# Fitting a helical minibinder to a Fic/DOC protein

This site asks a binder to cover greasy side chains while also satisfying the charges and backbone groups scattered among them. Burying nonpolar surface is generally favorable, but a polar group gives up water when it is covered and usually needs a partner in return.

The target is a Fic/DOC family protein from Methanomethylovorans, possibly a single domain of it: MYIVTADNIKDIHDEVIANSGGSPGVLIIGTLEHISFECNRKQRAFVKAAVALHGVVTMHPFFDGNKRTGLAIAYVILRSHGYELQAEEEDIIDFLLQVACYKVDLKGVEEWFRKSTVRA

The starting binder has 91 residues and meets the target through its second and third helices: MLSEKLEKFYEKLKKRFRKEVKKLMKKFGASKKTQKFIEEVEESEAEHFREQMSFLKSKGVSEEGIKEYAEVMMFNLLENLLEYVQFKEKQ

Modelled complex:
Amino acid sequence: MYIVTADNIKDIHDEVIANSGGSPGVLIIGTLEHISFECNRKQRAFVKAAVALHGVVTMHPFFDGNKRTGLAIAYVILRSHGYELQAEEEDIIDFLLQVACYKVDLKGVEEWFRKSTVRA
Amino acid sequence: MLSEKLEKFYEKLKKRFRKEVKKLMKKFGASKKTQKFIEEVEESEAEHFREQMSFLKSKGVSEEGIKEYAEVMMFNLLENLLEYVQFKEKQ
Repeated sequence: MYIVTADNIKDIHDEVIANSGGSPGVLIIGTLEHISFECNRKQRAFVKAAVALHGVVTMHPFFDGNKRTGLAIAYVILRSHGYELQAEEEDIIDFLLQVACYKVDLKGVEEWFRKSTVRA
Repeated sequence: MLSEKLEKFYEKLKKRFRKEVKKLMKKFGASKKTQKFIEEVEESEAEHFREQMSFLKSKGVSEEGIKEYAEVMMFNLLENLLEYVQFKEKQ
């Protein structure tokens, strides 16, 4: 996924809710559009994925499932650029909770992806 | 810049948040390390919330829409802190 759209993020959110539960719905549509716009200004895989994850998790475009959606869209972005996330589930959970509690900024997310991915 | 009404709303919301955080720490007997993490989050969240509310205002979102957004964000932050405590304290 080299072009990120608000519809792509919403479709991934729909799948996340369908597969693992939670309340559906977009809280603020303008935030989704802003996140997609900022993603598309980035060409490098890790920064593009970081904008998507950090944006969805911290700007809260959805009523529920923002952490799961942020990870899922970032994974799709990384995969389309030839990278695969390689991290223990406990490390992923710890990382997402820290992002969601505002303890990790955008640069921190980019560095975490750099350390936690391999070429596929 | 946030209006006086939104600033007062946010301060009221933050007071509710602090009450719920205190209940959480008492219930789990949170370790000193976990209490410090939570205190750091409480000290730093204001800038993020104000930044987001200002962003929405700049996009023409009504004050009522911004209040609803802030309430959802604060509720989700409480849920994230609860998950963090449970994850770190290993019940």

All structures and outcomes here are model predictions, not experimental measurements. Each mutant carries edits to the binder and is compared with the baseline, the best design so far.

## Mutant 1

Changing Phe37 to Tyr and Val41 to Trp greatly weakens predicted binding. In helix 2, Tyr37 gains a hydrogen bond to target Gln98 but leaves target Cys101. Trp41 keeps valine's contact with target Lys103 and adds Tyr102. The indole may be too bulky here, though the contacts alone do not explain the loss. Both edits are dropped.

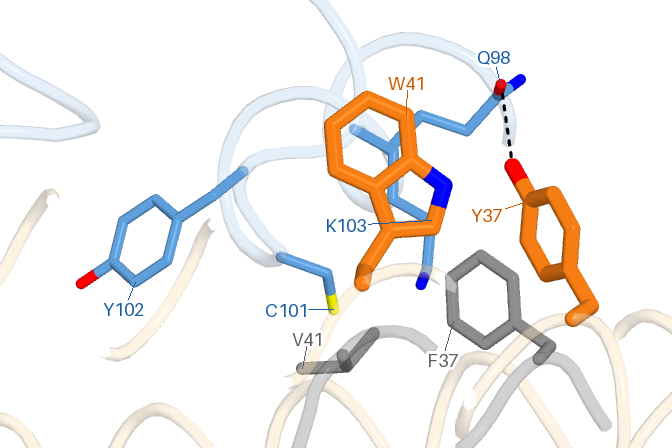
Phe37 to Tyr and Val41 to Trp near target Gln98, Cys101, Tyr102 and Lys103, with old side chains gray, new ones orange and target residues blue. Throughout, dashed lines are the polar contacts of just the one model drawn; the text counts only contacts that most of the models share.

## Mutant 2

Tyr69 to Gly with Lys88 to His is predicted to reduce affinity. In helix 3, Tyr69 lies against target Leu27, Ile28 and Met59 and hydrogen-bonds to the Met59 backbone, whereas glycine only grazes Leu27. His88 replaces a salt bridge to target Asp94 with a hydrogen bond. Either loss could matter, and the baseline stands.

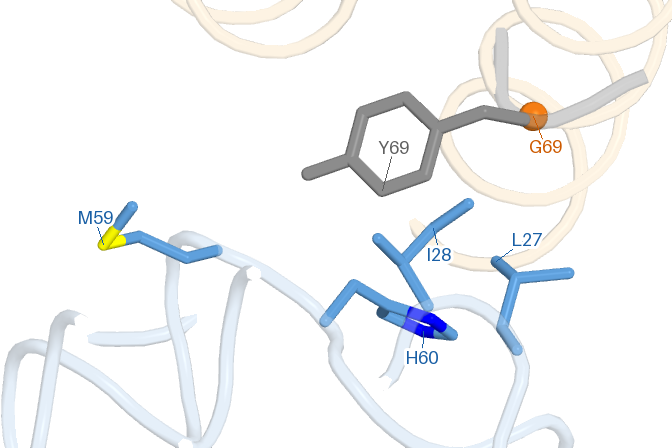
Tyr69 to Gly beside target Leu27, Ile28, Met59 and His60.

## Mutant 3

With Phe37 to Trp and Phe87 to Asn, binding probably persists about unchanged. Trp37 keeps target Cys101 and Lys103 and adds Gln98. Asn87 gives up most of the ring's packing against target Glu90, Ile93, Asp94 and Leu97, and binder Glu83 loses its salt bridge to target Lys67. Gains and losses may offset each other. Neither edit is kept.

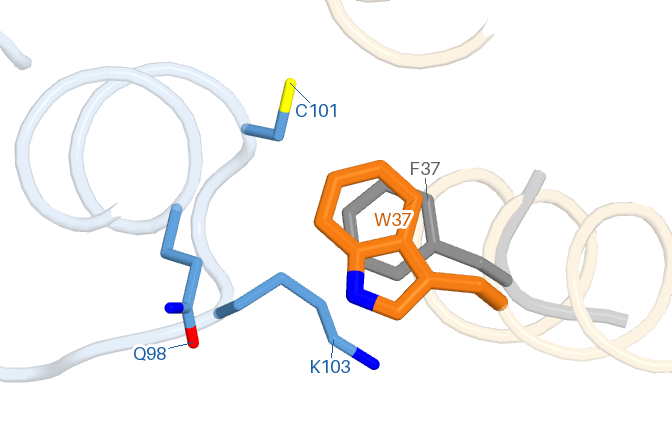
Phe37 to Trp beside target Gln98, Cys101 and Lys103.

## Mutant 4

The predicted consequence of Val41 to Ala and Phe87 to Leu is preserved binding. Ala41 touches target Cys101 instead of Lys103, and Leu87 retains only target Asp94. Both side chains shrink at little apparent cost, suggesting that neither is a critical anchor. The baseline stays.

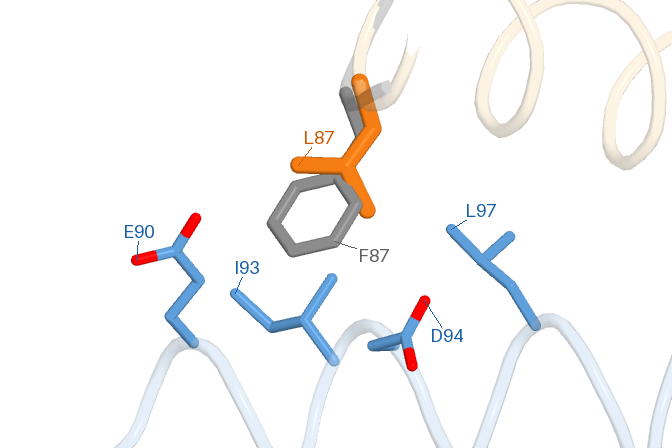
Phe87 to Leu near target Glu90, Ile93, Asp94 and Leu97.

## Mutant 5

Tyr84 to Ser with Lys88 to Ala is expected to cut affinity sharply. Both tyrosine and serine at 84 touch the target only lightly, near its Leu97. The clearer change is that Ala88 cannot form the salt bridge to target Asp94. That charge pair may be important, although the lost ring could also contribute. The edits are discarded.

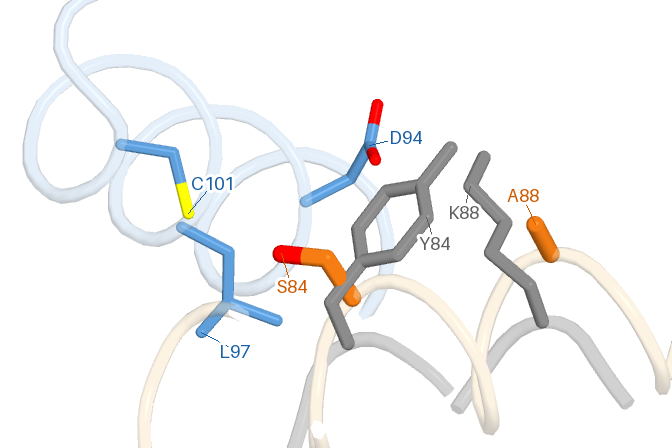
Tyr84 to Ser and Lys88 to Ala near target Asp94, Leu97 and Cys101.

## Mutant 6

With Glu40 to Trp, Leu77 to Met and Leu81 to Tyr, predicted binding deteriorates severely. In the baseline, Glu40 pairs with target Lys103, both leucines rest on target Cys101, and Leu77 also meets target Tyr102. The mutant cannot be placed reliably on the target, so its contacts are unknown. Crowding is one possible cause, and nothing is kept.

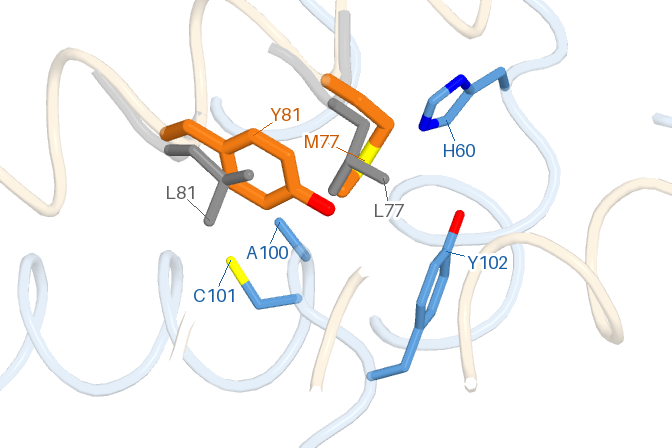
Leu77 to Met and Leu81 to Tyr with target His60, Ala100, Cys101 and Tyr102.

## Mutant 7

Changing Val41 to Met, Met73 to His and Phe87 to Met weakens modelled binding. Met41 shifts from target Lys103 to Cys101 and Tyr102. His73 stays against target His60 and adds a hydrogen bond to Tyr102, while Met87 keeps only target Ile93 and Asp94. Partly burying a polar ring at 73 may cost more than the new bond repays, but no edit is isolated. The baseline holds.

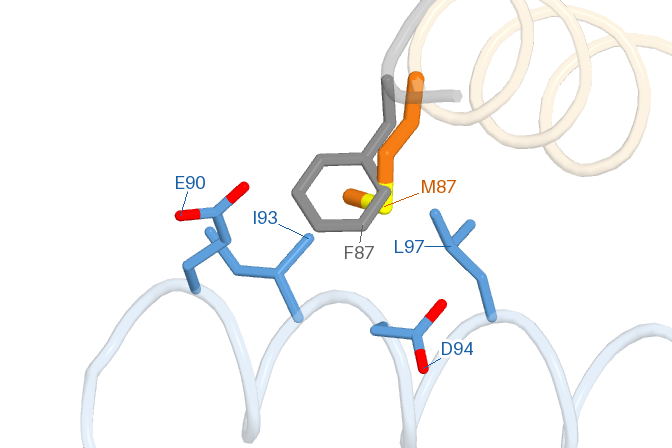
Phe87 to Met near target Glu90, Ile93, Asp94 and Leu97.

## Mutant 8

Gln52 to Met with Asn76 to His is predicted to enhance affinity. Met52 lies against target Met59 as glutamine did, but offers a nonpolar partner that plausibly suits it better. His76 still rests on target His60, trading a hydrogen bond with that residue for one to the target's Phe63 backbone. Both edits enter the baseline.

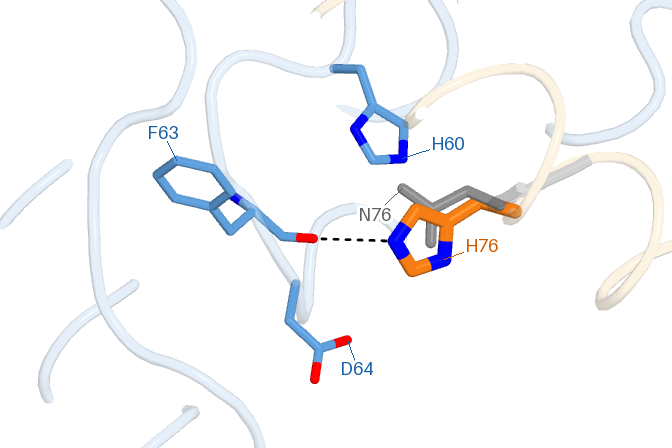
Asn76 to His beside target His60, Phe63 and Asp64.

## Mutant 9

For Lys32 to Pro and Tyr69 to His, binding probably stays about the same. Neither residue at 32 holds a lasting target contact. His69 keeps target Leu27 and Ile28, adds His60, and moves its hydrogen bond from the backbone of target Met59 to that of His60. The smaller ring seems an adequate substitute, but the pair is not adopted.

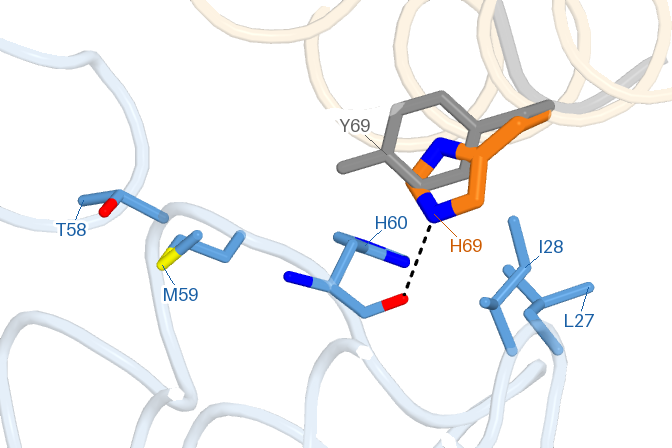
Tyr69 to His among target Leu27, Ile28, Thr58, Met59 and His60.

## Mutant 10

Changing Phe49 to Met, Asn80 to Asp and Phe87 to Leu preserves predicted binding. Met49 loses the ring's contact with target Tyr102, and Leu87 merely brushes target Leu97. Asp80 turns a hydrogen bond with target Lys67 into a salt bridge, which may offset the lost packing. The baseline is unchanged.

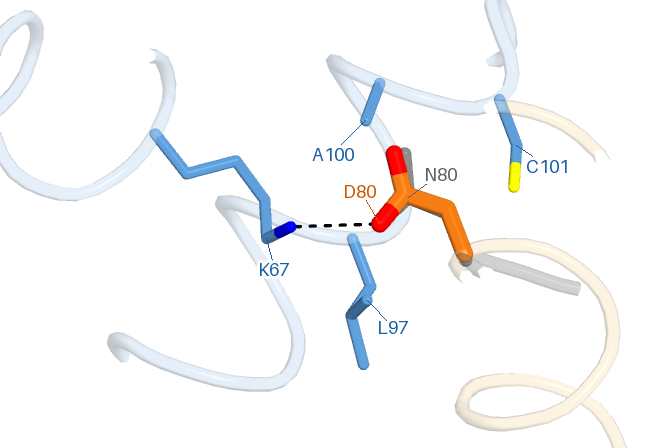
Asn80 to Asp near target Lys67, Leu97, Ala100 and Cys101.

## Mutant 11

Glu40 to Val with Tyr69 to Glu brings a large fall in computed affinity. Val40 touches target Lys103 but cannot pair with its charge. Glu69 keeps target Ile28 while losing Leu27 and the bond to the Met59 backbone. A carboxylate is probably a poor match for greasy side chains and backbone carbonyls. Both edits are dropped.

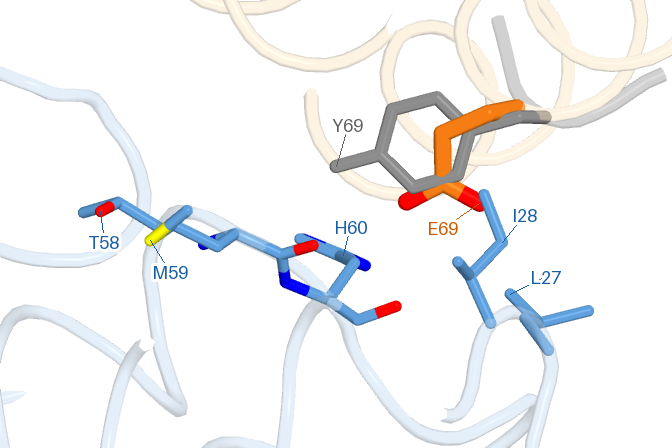
Tyr69 to Glu among target Leu27, Ile28, Thr58, Met59 and His60.

## Mutant 12

With Leu56 to Asn and Tyr69 to His, binding probably improves. Asn56 settles against target Ile28, which leucine only skimmed. His69 now hydrogen-bonds to the backbone of both target Met59 and His60, and binder Glu68 reaches target Leu27. Since His69 brought no gain alongside Pro32, Asn56 may be helping this region fit together. Both edits join the baseline.

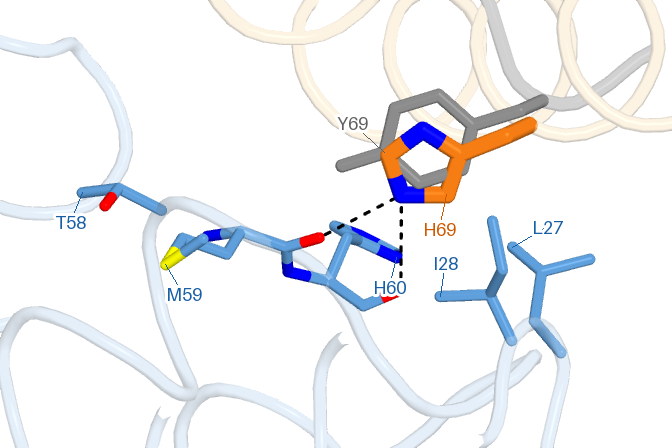
Tyr69 to His beside target Leu27, Ile28, Thr58, Met59 and His60.

## Mutant 13

The predicted consequence of Glu40 to Lys, Glu45 to Gly and His76 to Ser is stronger binding. Lys40 abandons the salt bridge to target Lys103. Gly45 nearly leaves target Tyr102, which binder Ser44 now contacts. Ser76 exchanges the bond to the target's Phe63 backbone for one to His60. Elsewhere, binder Tyr84 gains a hydrogen bond to target Asp94 and packs against Leu97. Smaller side chains may let the helices reseat, and all three edits are carried forward.

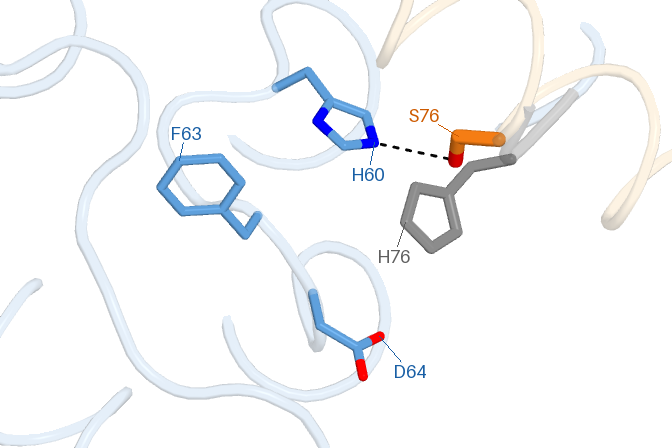
His76 to Ser beside target His60, Phe63 and Asp64.

## Mutant 14

Val72 to Ser with Ser76 to Gln is predicted to be affinity-neutral. Ser72 loses most of valine's contact with target Leu27. The longer Gln76 keeps the bond to target His60 and adds bonds to target Asn66 and the Phe63 backbone. Polar gains may simply balance the nonpolar loss, and the baseline remains.

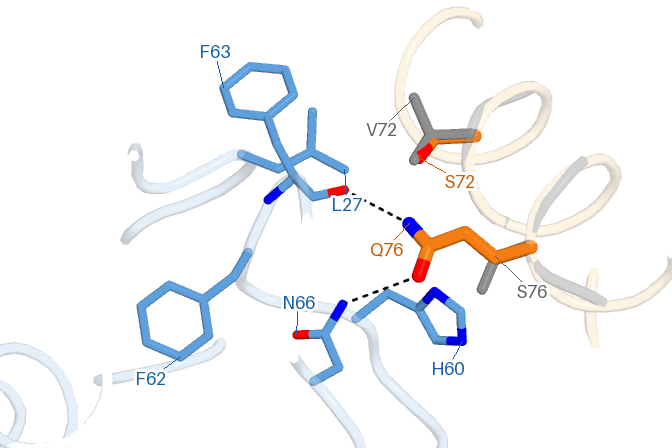
Ser76 to Gln and Val72 to Ser near target Leu27, His60, Phe63 and Asn66.

## Mutant 15

For Asn80 to Asp and Glu83 to Leu, expected binding is little changed. Asp80 again forms a salt bridge with target Lys67, and Leu83 touches target Leu97 as glutamate did. Binder Tyr84 loses its bond to target Asp94, perhaps cancelling any benefit. Neither edit is retained.

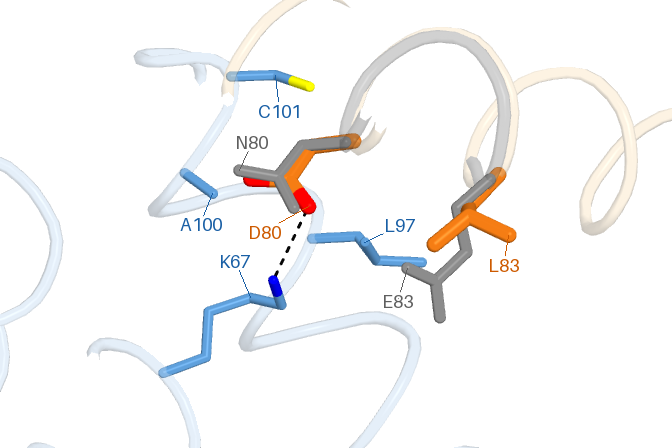
Asn80 to Asp and Glu83 to Leu near target Lys67, Leu97 and Ala100.

## Mutant 16

Changing Ser44 to Leu, Gly45 to Met and Asn80 to Asp weakens predicted binding. Leu44 keeps target Tyr102, Met45 presses against it and Cys101, and Asp80 pairs with target Lys67. However, binder Ser76 loses packing on target His60, and binder Tyr84 loses its bond to target Asp94. Asp80 was tolerated in other mutants, so added bulk at 44 and 45 is the likelier cause. The baseline stands.

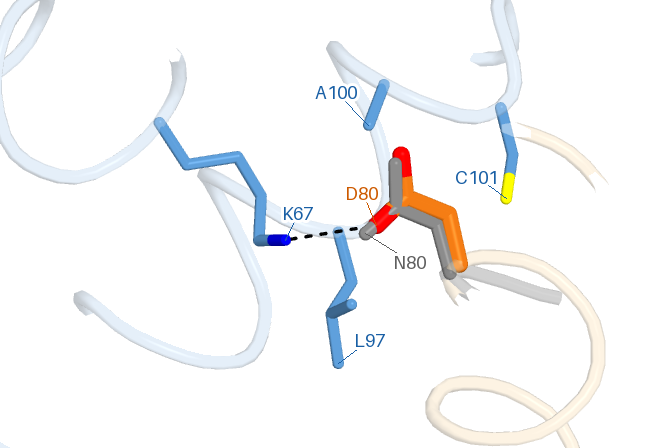
Asn80 to Asp beside target Lys67, Leu97, Ala100 and Cys101.

## What this target wants

The best design is mutant 13, with a confidently modelled interface and far better predicted binding than the start. Its net edits are Glu40 to Lys, Glu45 to Gly, Gln52 to Met, Leu56 to Asn, Tyr69 to His and Asn76 to Ser.

Final sequence: MLSEKLEKFYEKLKKRFRKEVKKLMKKFGASKKTQKFIEKVEESGAEHFREMMSFNKSKGVSEEGIKEHAEVMMFSLLENLLEYVQFKEKQ

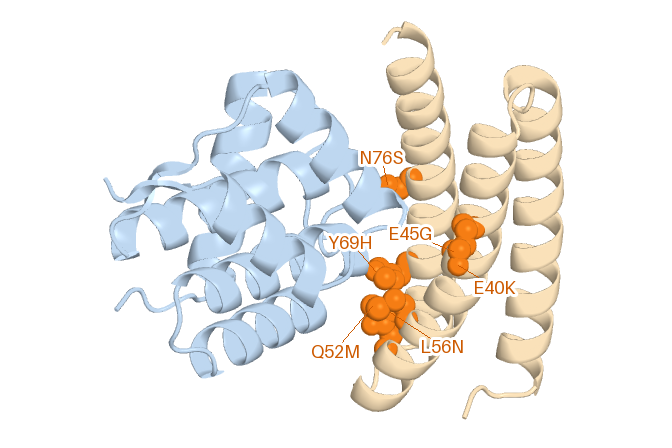
The final complex, with the target pale blue, the binder pale orange and side chains that differ from the start as orange spheres.

Since edits always come in groups, single-position preferences are inferences. At binder position 69, the predictions favor a hydrogen-bond-donating ring that covers target Leu27 and Ile28 and reaches the nearby backbone, with Asn56 alongside. They favor nonpolar cover for target Met59 from binder Met52 and Phe55, and for target Cys101 from binder Phe37 and Leu77. Binder His48, never edited, bonds to the target's Thr58 backbone.

The favored polar partners are binder Ser76 or Gln76 for target His60, Asn80 or Asp80 for target Lys67, and Tyr84 and Lys88 for target Asp94. Binder position 87 tolerates smaller residues, and the salt bridge from position 40 appears dispensable.

The predictions argue against glycine or glutamate at binder position 69, removing the positive charge at 88, and large side chains at 41, 44, 45 or 81, near target Cys101 and Tyr102.